# Fitting a helical minibinder to a hydrogenase maturation protease

A binder that covers exposed leucine, valine and phenylalanine side chains must also accommodate the polar groups around them. That is the problem posed by this largely helical site on the hydrogenase maturation protease of a Saprospiraceae bacterium, where hydrophobic residues lie beside carboxylates and threonine hydroxyls. All structures and binding effects here are model predictions, so experiments might show something different.

Target sequence: MSDILLIGIGNISRGDDGIGWLFADEMELYFGQSVTVQKEFQLVVEDALKITEYDTVIFVDASENKLENGFEFRKVEAPHVIKTEFTSHAQTPENIIFLASDLFQNKNDAYLMEISGQDWELGEDLSEYGRQNLHHAMMFLKKWLVENMNLQLSAISESG

Starting minibinder, 84 residues: SLQDAIEKEGLVVALRQVVKFMARYFHYKANKIPGDEESIKEEKALKKMRKKIIKDFRKTLAKFESPKHKKKLMGMINVLENLN

Folding the sequences together gives this model.
């Protein structure tokens, strides 16, 4: 049995920057019995300790880039070289994986789902573009989890 | 347990110290100028800081009871000892 952590990243009060949190909420609805879901404003160094408790980690974040299909899903690798952007505060997924791997010999699999947005103004509403991209990314990840992790969808009317 | 919670918090504190040191260390490595007085001063400061962090971590390690927590703290010590 594989332990899966999904971390939705962003600011729910800033338009499409809320995509990661809304994605996480929907994932909990469909996979809450099989996937641990967490929502964060930004990644912090202690996340490197938390992810060591899981076999698979999926980071979900909004992107300012207009990605070809509205989203991109990729494996996250630890960097092999010194990074000039390495810092002691807000972290990237790559830095979190680096810390876990380098300090704790962590060997889990990590993935990043980036979802294109276009509206970042104060407010909780997603743009039509952001909402559509979230929907397409969600369809992709549901299929990917069923096919690659042998998960089964929870009934939509059953939650938590 | 209370001891388990204390050890988890200790690991978070230790991790923040390691990350702060590593950020400063990598910045120094990328920007040092051979023979430069400021580069030499930073190298000495980093060596002193590294020794203090390792000493403090070994004191903390002695107080830990959980093997899993000890392994994580030892991982941080090992990285600091093998930097260069």
């Amino acid at each position: 049995m594989s332990d899966i952590l999904l971390i939705g990243i962003g600011n729910i009060s800033r338009g499409d920057d809320g995509i990661g949190w809304l994605f996480a909420d929907e994932m909990e609805l469909y996979f809450g019995q099989s996937v641990t879901v967490q929502k964060e404003f930004q990644l912090v160094v202690e996340d490197a300790l938390k992810i060591t408790e899981y076999d698979t980690v999926i980071f979900v974040d909004a992107s300012e880039n207009k990605l070809e299909n509205g989203f991109e899903f990729r494996k996250v690798e630890a960097p092999h070289v010194i990074k000039t952007e390495f810092t002691s505060h807000a972290q990237t997924p790559e830095n979190i994986i680096f810390l876990a791997s380098d300090l704790f010999q962590n060997k889990n699999d990590a993935y990043l789902m980036e979802i294109s947005g276009q509206d970042w103004e104060l407010g909780e509403d997603l743009s039509e573009y952001g909402r559509q991209n979230l929907h397409h990314a969600m369809m992709f990840l549901k299929k990917w989890l069923v096919e690659n992790m042998n998960l089964q969808l929870s009934a939509i009317s059953e939650s938590g | 347990s209370l001891q388990d919670a204390i050890e988890k918090e200790g690991l978070v504190v230790a991790l923040r110290q390691v990350v702060k040191f590593m950020a400063r260390y990598f910045h120094y490595k990328a920007n040092k100028i051979p023979g430069d007085e400021e580069s030499i001063k930073e190298e000495k400061a980093l060596k002193k800081m590294r020794k203090k962090i390792i000493k403090d971590f070994r004191k903390t390690l002695a107080k830990f009871e959980s093997p899993k927590h000890k392994k994580k703290l030892m991982g941080m010590i090992n990285v600091l000892e093998n930097l260069n």

The binder meets the target with helices 1 and 3. Each candidate carries mutations in the binder, and is built from and compared with the best design so far.

## Candidate 1: L15F and V18I

In helix 1, L15 rests against target V45 and L49, and V18 against target L103. The double mutant scores far below the starting design and cannot be placed reliably on the target. Both mutations preserve hydrophobicity, which suggests a problem of shape, but this candidate cannot separate their effects.

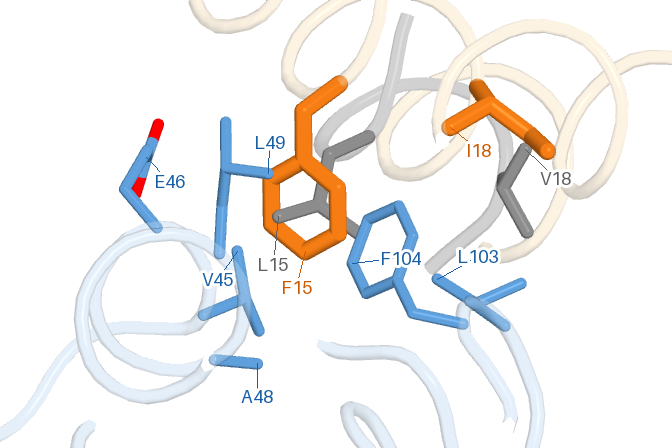
L15F and V18I, with old side chains in gray, new ones in orange and target residues, including V45, L49 and L103, in blue. Each close-up shows one of several predicted models, with close polar atoms joined by dashes; a bond that most other predictions lack is treated as absent in the text.

## Candidate 2: L15M

Methionine replaces the leucine that contacts target V45 and L49. The mutation is predicted to weaken binding greatly. M15 keeps V45 but trades L49 for target L103 and F104, while binder V12, F26 and M76 each lose a contact. Leucine's compact branch probably fits here in a way that a flexible, unbranched chain does not.

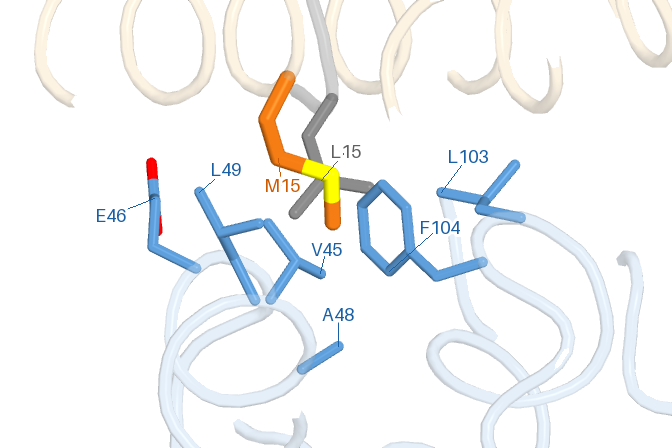
L15M among target V45, L49, L103 and F104.

## Candidate 3: K72E

K72 in helix 3 lies against target L49, T52 and F104. Reversing its charge is predicted to impair binding. E72 hydrogen-bonds to T52 and retains F104, but loses L49. Lysine's long hydrocarbon stem may supply packing that the new hydrogen bond cannot replace.

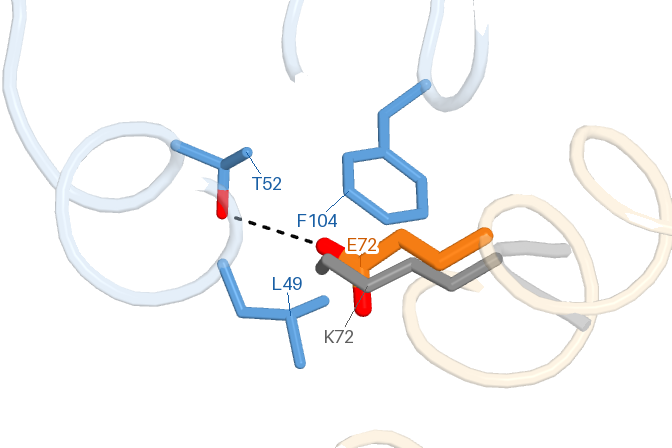
K72E beside target L49, T52 and F104.

## Candidate 4: A23G

A23 in helix 1 touches target F86 and T87. Removing its methyl group is predicted to be neutral, and the mutation is not kept. G23 only grazes F86, so the methyl contacts appear to contribute little.

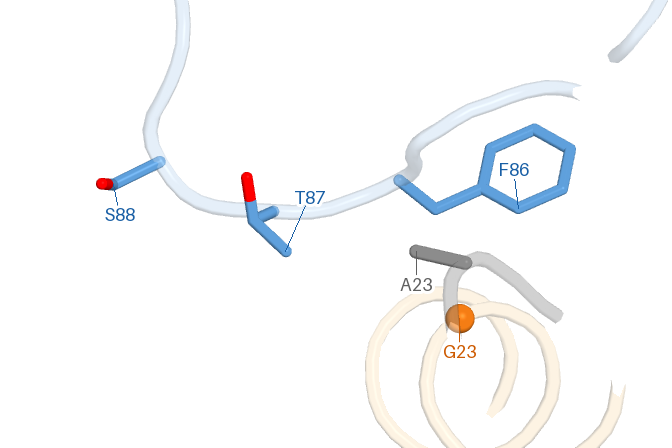
A23G near target F86, T87 and S88.

## Candidate 5: V79L

Leucine replaces V79, which meets target D102 and L103 from helix 3. This candidate underperforms in silico. L79 has the same partners, but binder V18 loses its contact with L103. Leucine's shape may disturb the way the two binder helices share that target residue.

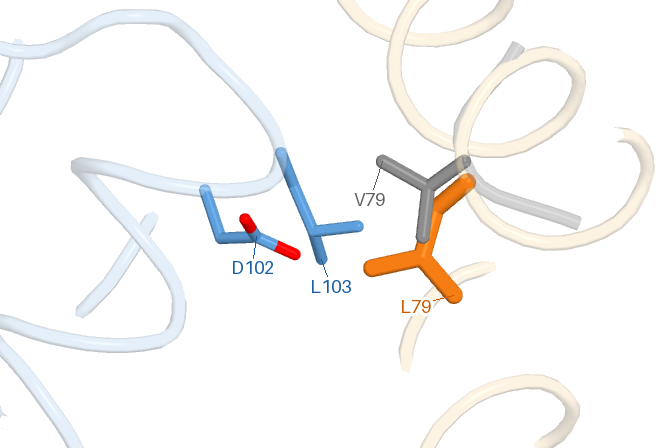
V79L next to target D102 and L103.

## Candidate 6: L15V and V19N

L15 contacts target V45 and L49, while V19, a turn further along, sits among target V45, F86, S88 and L99. Together the mutations are predicted to be strongly deleterious, and no dependable binding mode emerges. Shortening one hydrophobic side chain and making the other polar could each undermine packing, and either or both may be responsible.

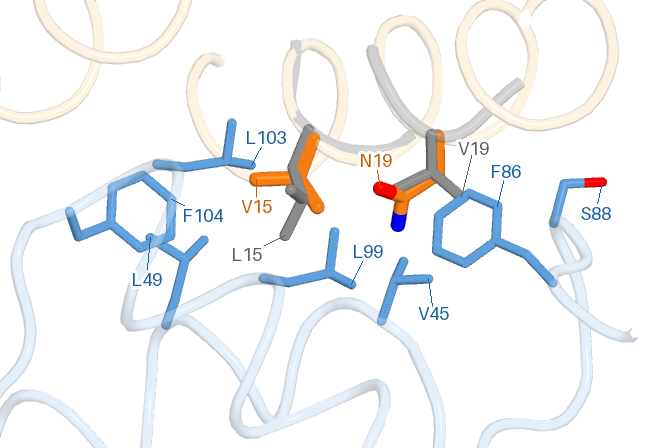
L15V and V19N, overlaid on the earlier design's pose, with target V45, L49, F86 and L99.

## Candidate 7: V19R

Arginine takes valine's place among target V45, F86, S88 and L99. The result scores below the starting design. R19 keeps V45 and hydrogen-bonds to target H89 but gives up its other partners, and binder L15 and V18 lose hydrophobic contacts too. A long, charged side chain seems poorly suited to this mostly nonpolar spot.

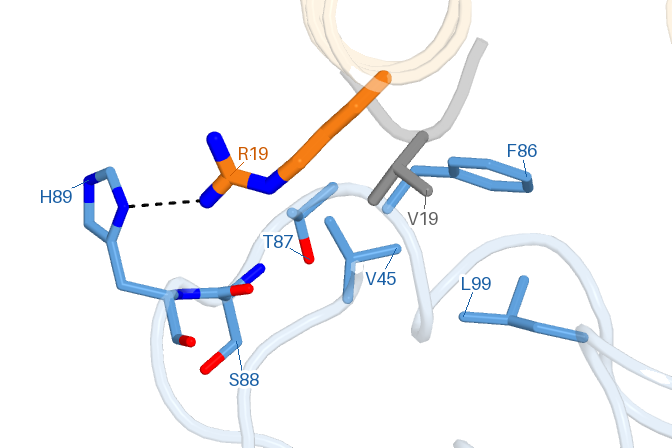
V19R with target V45, F86, H89 and L99.

## Candidate 8: A23T

Threonine brings a hydroxyl to the position where alanine touches target F86 and T87. Predicted binding is essentially unchanged, so alanine stays. T23 leans on F86 and hydrogen-bonds to its backbone, but no longer contacts T87. The bond may merely repay the cost of taking its polar groups out of water.

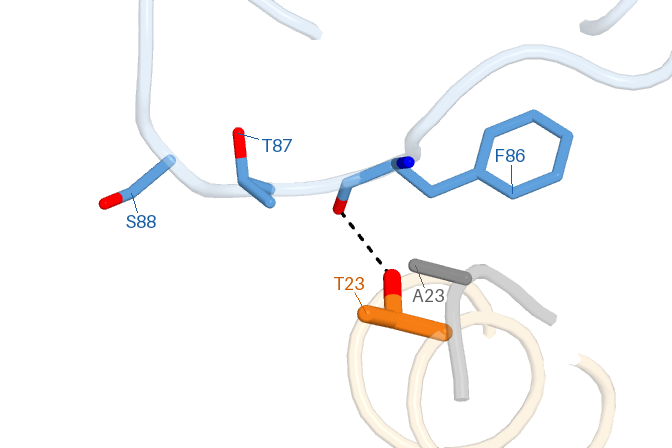
A23T beside target F86, T87 and S88.

## Candidate 9: M22F

M22 in helix 1 lies against target F86. With phenylalanine here, the candidate scores about level with the starting design and is not carried forward. The ring reaches target L99 and L103 as well as F86. There is apparently room for it, though the wider contact brings no computed gain.

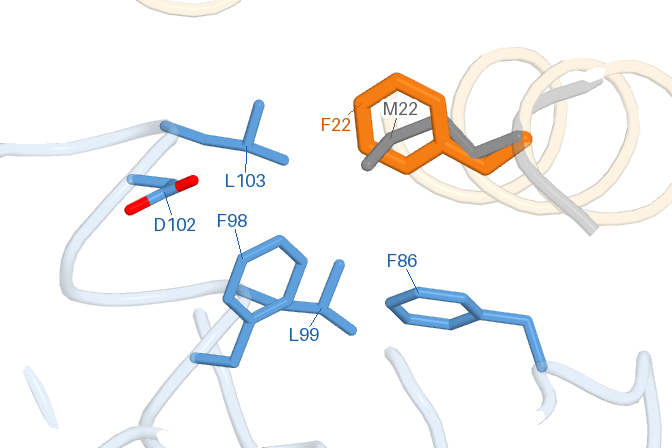
M22F among target F86, F98, L99 and L103.

## Candidate 10: L15F

Phenylalanine again replaces the leucine beside target V45 and L49, this time as the only mutation. It is predicted to impair binding severely, and the position of the binder becomes uncertain. L15F is therefore enough to account for the outcome of candidate 1, plausibly because a rigid ring does not fit leucine's space. The effect of V18I remains unknown.

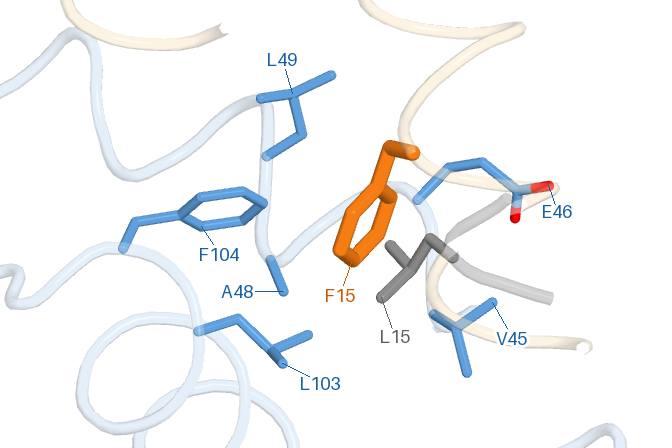
L15F with target V45, L49, L103 and F104.

## Candidate 11: A23R and K72M

A23 contacts target F86 and T87, and K72 contacts target L49, T52 and F104. The pair of mutations is predicted to weaken binding. R23 only brushes target F86, S88, H89 and Q91, while M72 holds T52 and F104 but loses L49. That loss echoes K72E, although the arginine could also be to blame. The starting design remains the best design so far.

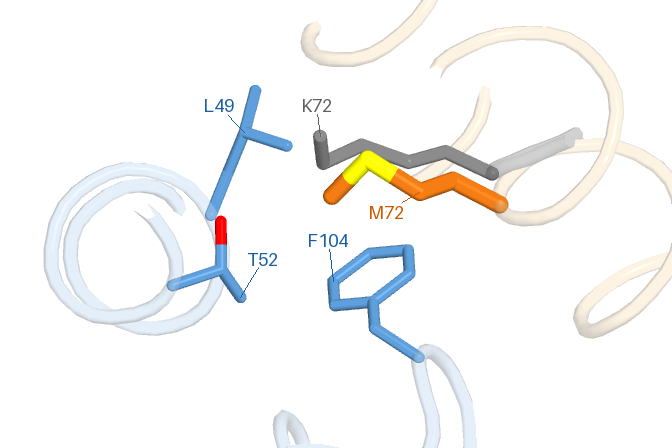
K72M near target L49, T52 and F104.

## Candidate 12: K20A and K29E

Neither of these helix 1 lysines makes lasting contact with the target. The double mutant outperforms the starting design in silico and becomes the best design so far. A20 and E29 make no lasting contact either, so contacts do not explain the gain. Reducing charge repulsion along this lysine-rich helix might stabilize it, but neither mutation can be credited alone.

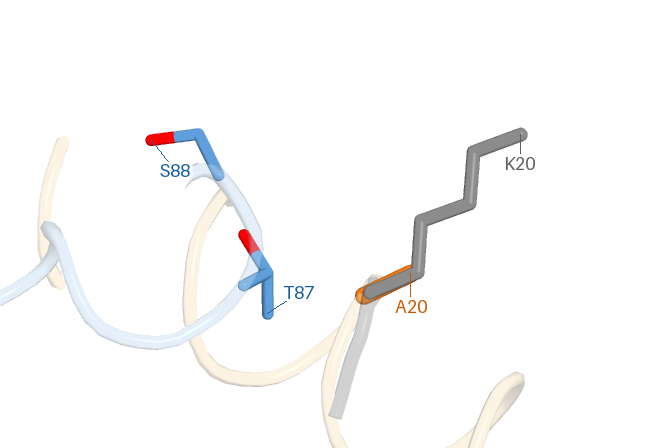
K20A with target T87 and S88.

## Candidate 13: V12T and H27F

In helix 1 of the design now carrying K20A and K29E, V12 touches target E46, while H27 has no consistent target partner. The two mutations are predicted to be deleterious. T12 still meets E46 and F27 remains unengaged, leaving no clear explanation at the interface.

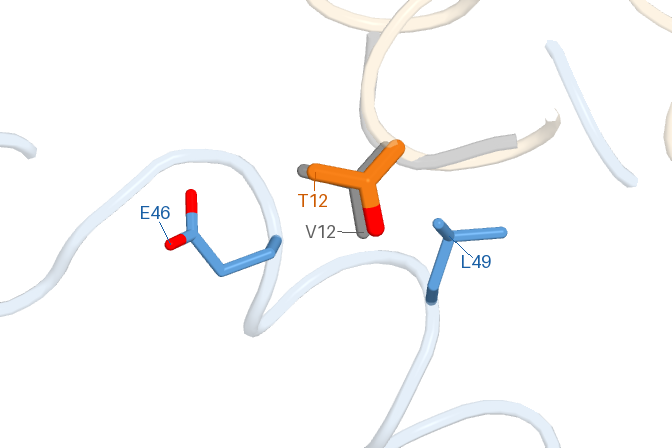
V12T beside target E46 and L49.

## Candidate 14: L11N and A20S

Also in helix 1, L11 just skims target L49, and A20 has no regular contact with the target. This candidate scores below the best design so far. The contacts at both positions are unchanged. Asparagine and serine favor helices less than the residues they replace, so the cost may lie in the binder's own fold.

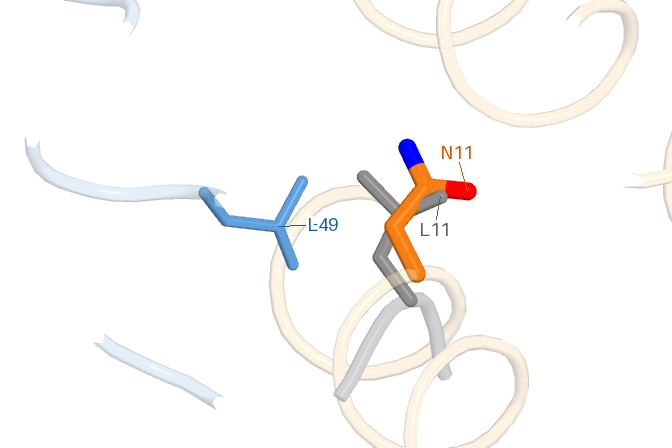
L11N near target L49.

## Candidate 15: V79Y

Tyrosine replaces the helix 3 valine that meets target D102 and L103. The mutation is predicted to improve binding and is kept. Y79 retains both partners, and binder M22 now also reaches target F98 and L99. Unlike leucine, tyrosine leaves the contact between binder V18 and L103 intact. Since both replacements are larger than valine, the flat ring or its hydroxyl probably matters more than size alone.

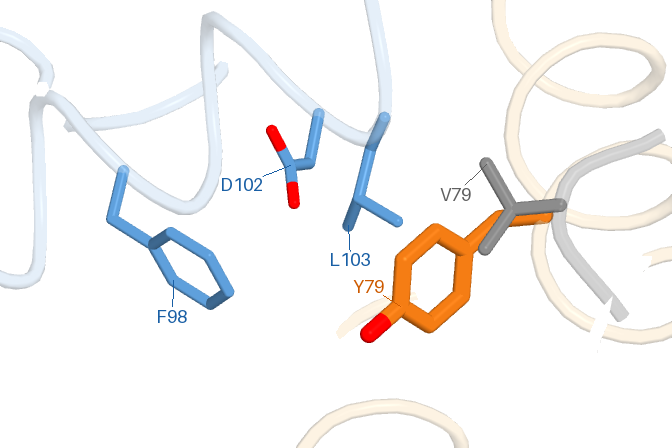
V79Y with target F98, D102 and L103.

## The design with K20A, K29E and V79Y

The best design overall carries these three mutations. It scores far above the starting design, and its interface is predicted with confidence.

Final sequence: SLQDAIEKEGLVVALRQVVAFMARYFHYEANKIPGDEESIKEEKALKKMRKKIIKDFRKTLAKFESPKHKKKLMGMINYLENLN

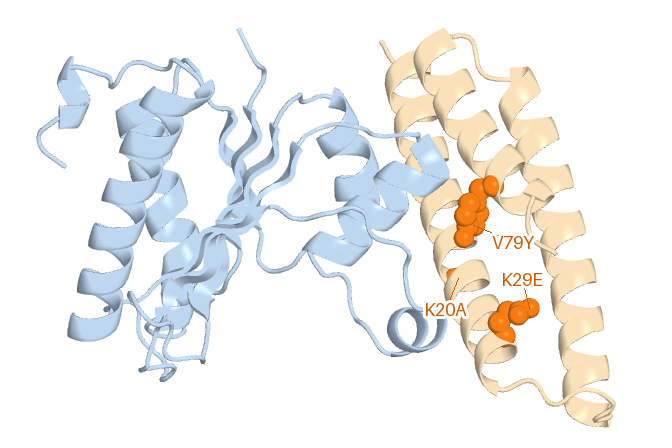
The final complex, with the target in pale blue, the binder in pale orange and the side chains changed by K20A, K29E and V79Y as orange spheres.

## What this target wants from a binder

The predictions favor a closely fitted hydrophobic face. On helix 1, L15, V18 and V19 cover target V45, L49, L99 and L103, while M22 and F26 meet target F86 and F98. Binder R16 adds a salt bridge to target E46, and M76 on helix 3 covers target L103 and F104. The roles of R16, F26 and M76 rest on modelled contacts alone.

Leucine is preferred at binder position 15, valine at 19 and lysine at 72, where it reaches target L49. Position 79 does best with tyrosine against target D102 and L103. Position 22 accepts methionine or phenylalanine, and position 23 accepts alanine, glycine or threonine. Outside the direct contacts, A20 and E29 are favored as a pair.

The predictions argue most strongly against phenylalanine or methionine at 15, and also against arginine at 19, glutamate at 72 and leucine at 79. At this site, they favor preserving hydrophobic packing over trading it for a new hydrogen bond.